Designing a nanobody against a DUF1311 protein

The target is a DUF1311 domain-containing protein from Colwelliaceae.

Target sequence: MYKKALMTVPFLVMFIISSQAEARNKLADCEDLKNDESLLSRCLDGVIDTLDSELQTWINHHTFNLEEKALVNGRYSALKMFKRSQSNFISFRENDCRWRYLAISPDKGAGIAFKQCFVELTKARIIQLSTKTEAQ

Starting nanobody, numbered sequentially along the chain: EVQLVESGGGLVQPGGSLRLSCAASGFVFSNSMMSWVRQAPGKGLEWVSYISATGDTTNYADSVKGRFTISRDNSKNTLYLQMNSLRAEDTASYYCARSWFEDLDFDVWGQGTLVTVSS

Computed backbone of the complex, before any changes:
Amino acid sequence: MYKKALMTVPFLVMFIISSQAEARNKLADCEDLKNDESLLSRCLDGVIDTLDSELQTWINHHTFNLEEKALVNGRYSALKMFKRSQSNFISFRENDCRWRYLAISPDKGAGIAFKQCFVELTKARIIQLSTKTEAQ
Amino acid sequence: EVQLVESGGGLVQPGGSLRLSCAASGFVFSNSMMSWVRQAPGKGLEWVSYISATGDTTNYADSVKGRFTISRDNSKNTLYLQMNSLRAEDTASYYCARSWFEDLDFDVWGQGTLVTVSS
Repeated sequence: MYKKALMTVPFLVMFIISSQAEARNKLADCEDLKNDESLLSRCLDGVIDTLDSELQTWINHHTFNLEEKALVNGRYSALKMFKRSQSNFISFRENDCRWRYLAISPDKGAGIAFKQCFVELTKARIIQLSTKTEAQ
Repeated sequence: EVQLVESGGGLVQPGGSLRLSCAASGFVFSNSMMSWVRQAPGKGLEWVSYISATGDTTNYADSVKGRFTISRDNSKNTLYLQMNSLRAEDTASYYCARSWFEDLDFDVWGQGTLVTVSS
């Protein structure tokens, strides 16, 4: 038996891709994984990545608009406060989810609770940034 | 795709210093918490250090406190580990990882960078 051919075949089988999960990871896609913490955790990773990409799109949108206004009128205060607001949100998300983790750890489910908290806070922030401000 | 590429390892004498770098791509680095982990030859993974997304909060394993400093530059998508007062027991492959919290739960790391502390 030629050992080179055997090694090649196992290597090709190892290329089965999981990249499709990251393109479709919504929180609802993780519902049927509740009884497998490891799979649920990986599913939530993809959900968080998707939400962070969407969040960054809205951050860039507001940053661009505020920079344009600042260039025209020479006033940078709104841009500075928006950047500070985003920095504060990122720190808040981490801290608020960390205490929830610590309240459960070392018990099972602490890591899942942390990631679910990230999902919910990020979803709420996206809604805040994507909502028109007409009612203000 | 998520990529993390470590660099800056090498051979150094005890008491020496090295600075490790980790170039990140494929995700929103500035929104992500990061860690350094290491694996000594024949040993399991050991968490080394953590840094928050903004860089305001850092933590260290007791074995490296006071000698190692984690930092990040979000404008360059780069994570750093400054290692001072190196000891033989610091010999390991060093990996950067996206860290969710304390349990070494990460989905991507690079090939690592080898640090050898030897006289």

All structures and binding outcomes here are computed predictions, not measurements.

1. What does D107L do? The binder's Asp107, in CDR3, sits near two other acids, the target's Asp45 and Asp49. Result: the modelled interaction gets stronger, and this mutant becomes the baseline. The binder shifts, and Leu107 rests against target Arg42. Relief of charge repulsion is the likely benefit.

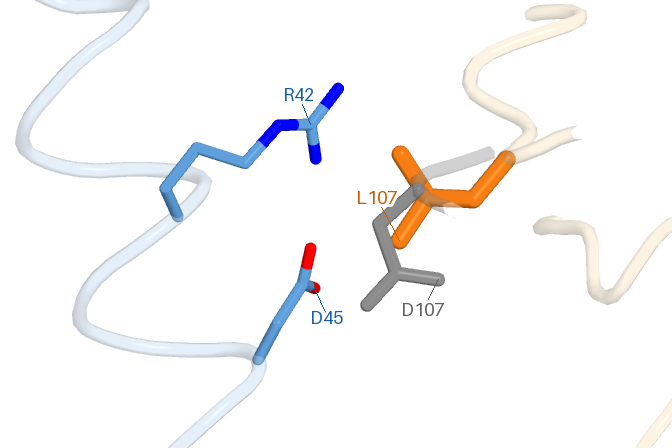
D107L, with the old side chain in gray, the new one in orange, and target Arg42 and Asp45 in blue. Only one of the repeated predictions is pictured each time, with dashes for its possible hydrogen bonds; the discussion ignores those that don't recur across predictions.

2. How does M33F fare? Met33, in CDR1, lies against the target's Glu94, Phe114 and Phe118. Result: the mutant is predicted to bind far more weakly and is dropped. No reliable placement emerges. A rigid ring may not fit where flexible methionine does.

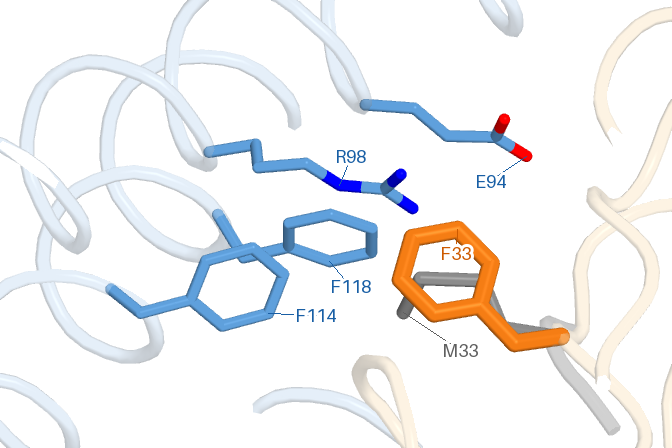
M33F with target Glu94, Arg98, Phe114 and Phe118.

3. What happens with V28G? Val28, in CDR1, contacts the target's Asp52 and Gln56. Result: the modelled interaction gets weaker, so valine stays. Gly28 only grazes Gln56, and the binder moves. Its Asn31, Glu102 and Leu107 gain contacts with target Gln56, Arg98 and Asp45, respectively, but these apparently cannot offset the lost packing or a looser loop.

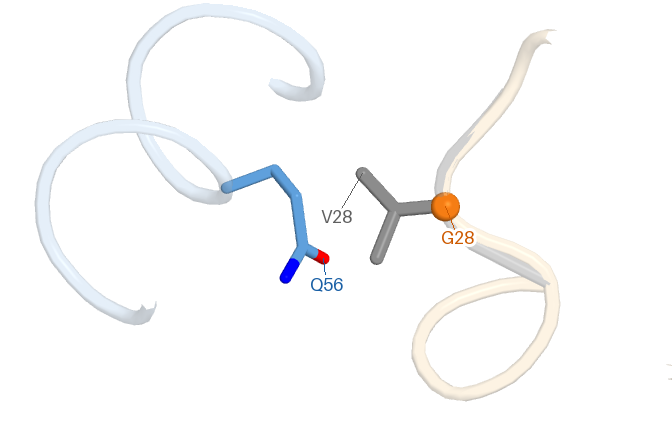
V28G beside target Gln56.

4. What about E102L? Glu102, in CDR3, has no consistent partner on the target. Result: predicted binding is essentially unchanged, and the baseline stands. Leu102 reaches the target's Tyr101, a contact that seems to add little.

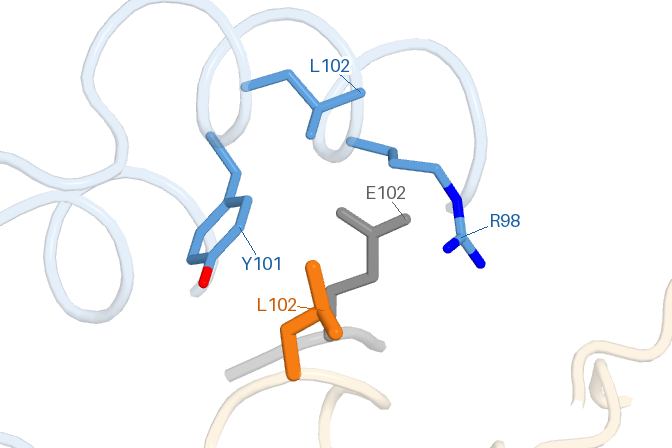
E102L with target Arg98, Tyr101 and Leu102.

5. What follows from R98G? The binder's Arg98, in CDR3, forms a salt bridge with target Asp49. Result: the modelled interaction gets much weaker, and arginine is retained. The mutant cannot be placed with confidence, suggesting that the charge pair anchors the binder.

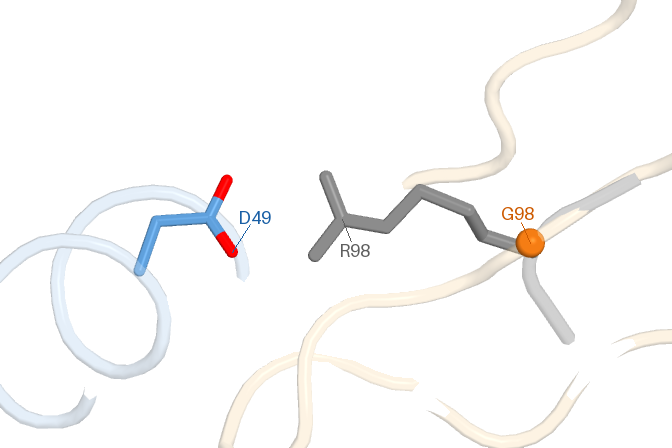
R98G beside target Asp49.

6. How does S52N compare? Ser52, in CDR2, just brushes the target's Glu94. Result: the modelled interaction stays about level, so the edit is not kept. In a shifted pose, Asn52 rests against Glu94 and hydrogen-bonds to it. The bond may only repay the cost of stripping water from these polar groups.

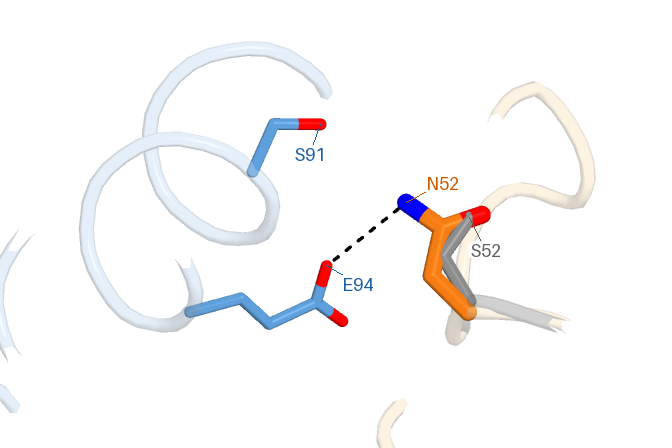
S52N with target Ser91 and Glu94.

7. What does S30G/R98L do? Ser30, in CDR1, lightly touches target Gln56, while binder Arg98 pairs with target Asp49. Result: this mutant is predicted to bind far more weakly and is discarded. Its position on the target is uncertain. Leucine, like glycine, cannot make the salt bridge, a plausible cause, although S30G may contribute.

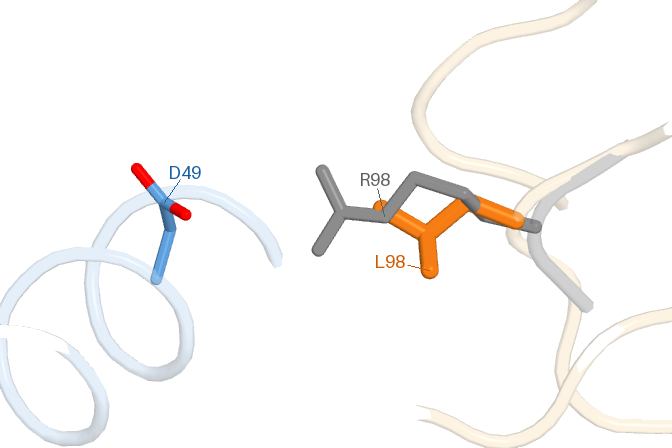
R98L beside target Asp49.

8. How does M33N/E102L turn out? Binder Met33 contacts target Glu94, Phe114 and Phe118, whereas binder Glu102 has no regular partner. Result: the modelled interaction gets far weaker, and neither edit is kept. There is no dependable complex to inspect. Since E102L alone is neutral, suspicion falls on short, polar Asn33, a poor match for two aromatic rings.

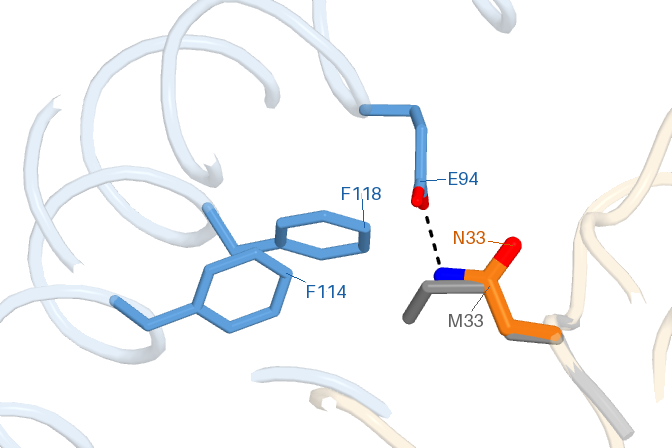
M33N with target Glu94, Phe114 and Phe118.

9. What comes of F101Y/E102D/L107S, all in CDR3? In the baseline, Phe101 leans on target Arg98, Glu102 makes no lasting contact, and Leu107 meets target Arg42. Result: the mutant is predicted to bind more tightly, and all three edits carry forward. The pose shifts, setting the binder's Tyr101 against the target's Tyr101, Gly111, Phe114 and Lys115. Asp102 skims target Arg98 and Tyr101, while Ser107 has no steady partner. Broader aromatic packing may help, with position 107 still uncharged, but the edits' contributions cannot be separated.

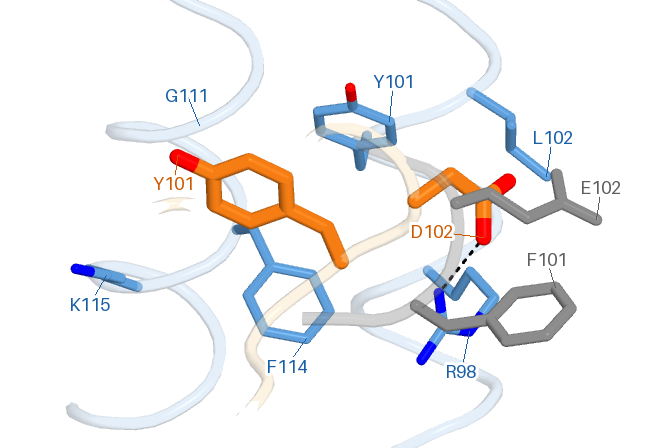
F101Y/E102D with target Arg98, Tyr101, Leu102, Gly111, Phe114 and Lys115.

10. What happens with M33R/Y101F/D102E? Binder Met33 sits against target Glu94, Phe114 and Phe118, and binder Tyr101 and Asp102 make the contacts just described. Result: the modelled interaction gets weaker, so the baseline holds. Arg33 lands near the target's similarly charged Arg98. Glu102 forms a salt bridge with that arginine, but Phe101 lacks tyrosine's contact with target Lys115. Binder Trp100 also loses its packing with target Asp45, and binder Asp105 its bridge to Lys115. Repulsion and lost contacts together probably outweigh the new charge pair.

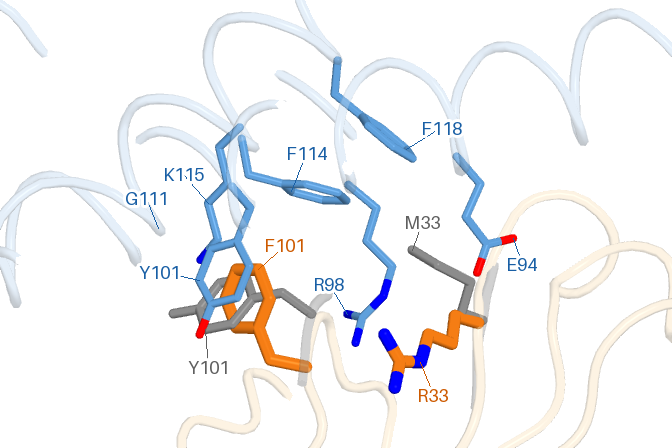
M33R/Y101F with target Glu94, Arg98, Tyr101, Gly111, Phe114, Lys115 and Phe118.

11. How does V28A/R98L/Y101I fare? Binder Val28 touches target Asp52 and Gln56, binder Arg98 pairs with target Asp49, and binder Tyr101 covers the patch around target Phe114. Result: predicted binding is much weaker, and the edits are dropped. No convincing arrangement is found. Losing the salt bridge could be enough, though the other edits also trim packing side chains.

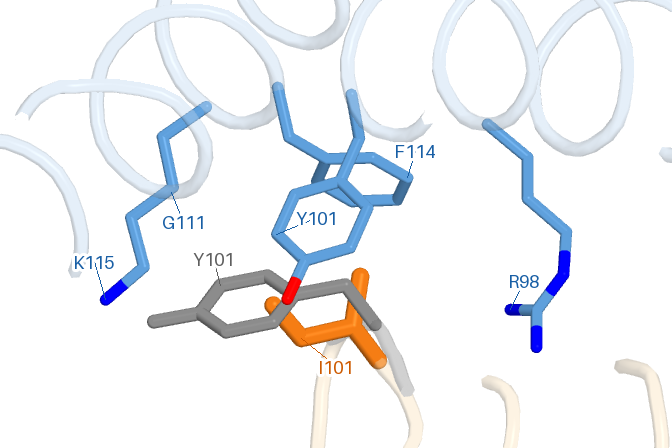
Y101I with target Arg98, Tyr101, Gly111, Phe114 and Lys115.

12. What about S99T/D103Y? Neither Ser99 nor Asp103, both in CDR3, consistently touches the target. Result: the modelled interaction gets stronger, making this the new baseline. Thr99 and Tyr103 find no steady partners either, so the contacts do not explain the gain. An effect on loop shape or overall charge is possible.

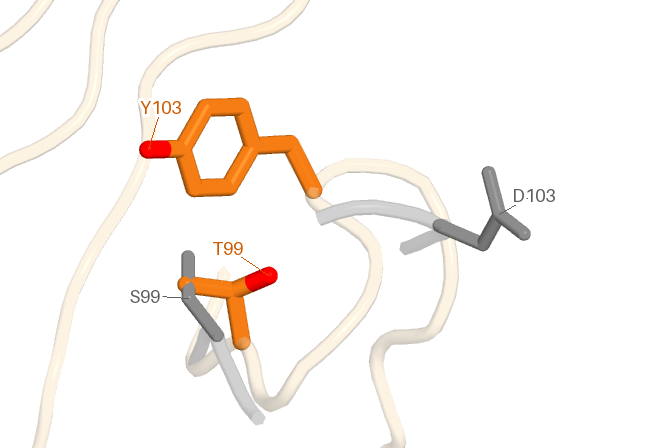
S99T/D103Y, with no target residue close enough to be drawn.

13. What does N31M do? Asn31, in CDR1, rests on target Ile90, and its backbone hydrogen-bonds to target Arg93. Result: the mutant is predicted to bind more tightly and takes over as the baseline. Met31 keeps both contacts and also reaches target Asp52, Leu55 and Gln56, although binder Val28 loses its packing with Gln56. The longer, nonpolar side chain probably fills the space between the target's helices better.

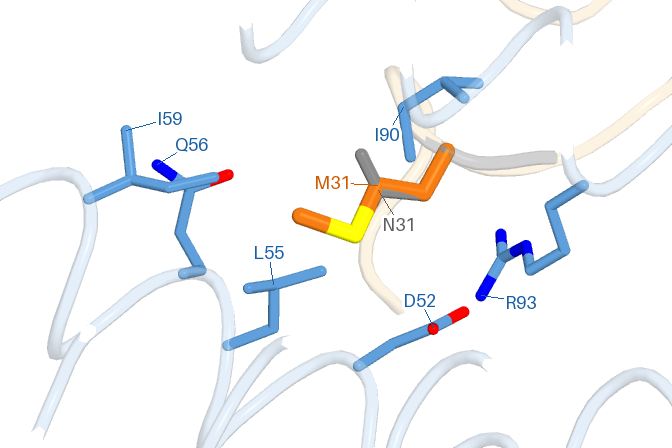
N31M with target Asp52, Leu55, Gln56, Ile59, Ile90 and Arg93.

14. How does F27L/D105E compare? Phe27, in CDR1, grazes target Asp49, and Asp105, in CDR3, now forms salt bridges with target Arg42 and Lys115. Result: predicted binding hardly changes, and the edits are left behind. Leu27 has no stable contact, Glu105 only brushes target Ser41 and Lys115, and binder Asp56 gains a hydrogen bond to target Ser91. That bond may compensate, or the bridges may contribute little.

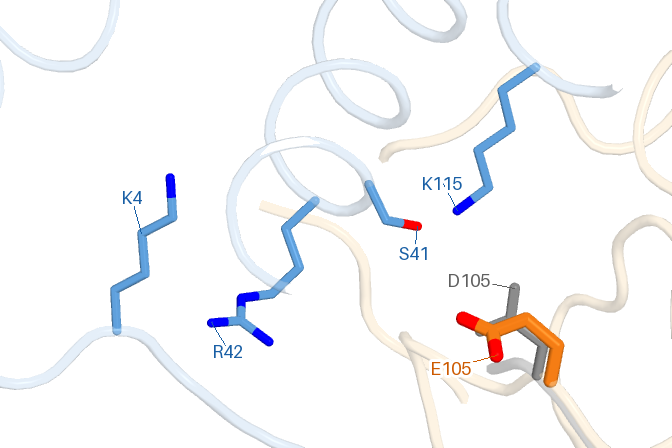
D105E with target Lys4, Ser41, Arg42 and Lys115.

15. What comes of V28I/D56K/F106L? Binder Val28 contacts target Asp52, while Asp56 in CDR2 and Phe106 in CDR3 lightly touch target Ser91 and Arg42, respectively. Result: the modelled interaction gets far weaker, and the baseline remains. Without a trustworthy placement, the charge reversal cannot be told apart from the two changes in shape as the cause.

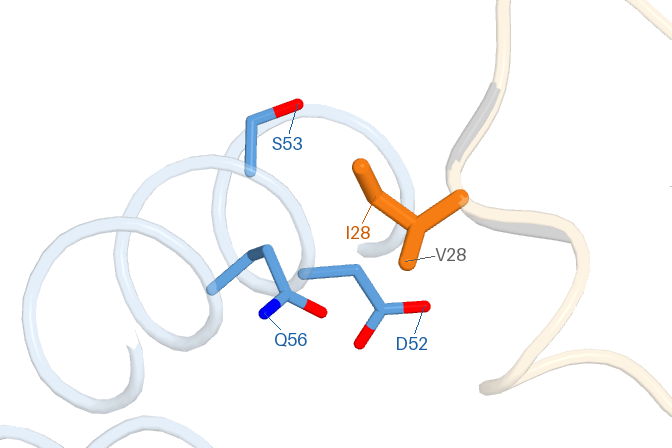
V28I with target Asp52, Ser53 and Gln56.

16. What happens with D56Y? The binder's Asp56 makes only glancing contact with target Ser91. Result: the mutant is predicted to bind much more weakly, so aspartate stays. The binder finds no well-defined position, which so slight a contact does not explain. This part of CDR2 may need a small or acidic side chain.

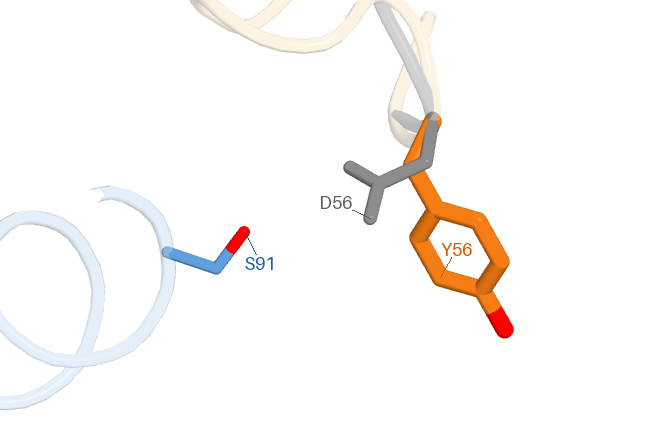
D56Y beside target Ser91.

The best design overall is mutant 13, which carries N31M/S99T/F101Y/E102D/D103Y/D107S. It is predicted to bind far more tightly than the starting nanobody, with a confidently modelled interface.

Final sequence: EVQLVESGGGLVQPGGSLRLSCAASGFVFSMSMMSWVRQAPGKGLEWVSYISATGDTTNYADSVKGRFTISRDNSKNTLYLQMNSLRAEDTASYYCARTWYDYLDFSVWGQGTLVTVSS

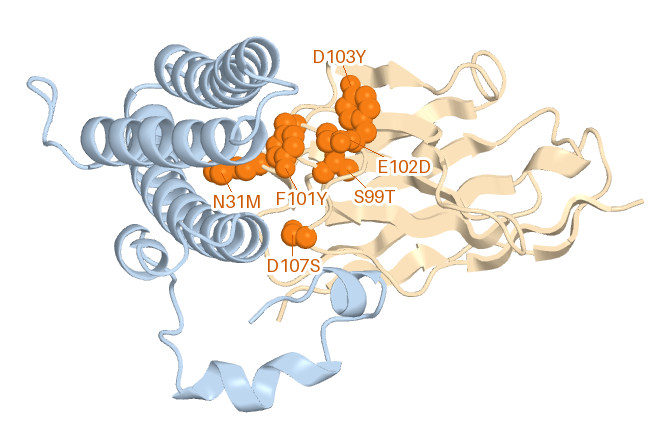
The final complex, with the target in pale blue, the binder in pale orange, and side chains that differ from the start as orange spheres.

What does this target want from a binder? The predictions favor nonpolar packing against its helices, combined with matched charges. In CDR1, that means methionine at 31, reaching target Leu55 and Ile90, methionine at 33, against target Phe114 and Phe118, and valine at 28. In CDR2, the Ala53 backbone hydrogen-bonds to target Glu94, and Thr54 meets target Ser87 and Ile90, though neither is varied.

In CDR3, the models favor arginine at 98 to pair with target Asp49, and an uncharged residue at 107, where serine ends up against target Asp45. Two binder aromatics cover the area around target Phe114: Trp100, which is never edited and also hydrogen-bonds to Asp45, and Tyr101, which is tested only alongside other edits. The salt bridges of binder Asp105 appear more negotiable.

The predictions argue against replacing binder Arg98, returning an acid to 107, or placing glycine at 28 or tyrosine at 56. They also favor leaving Met33 alone, since every mutant with an aromatic, polar or positively charged residue there is predicted to bind more weakly.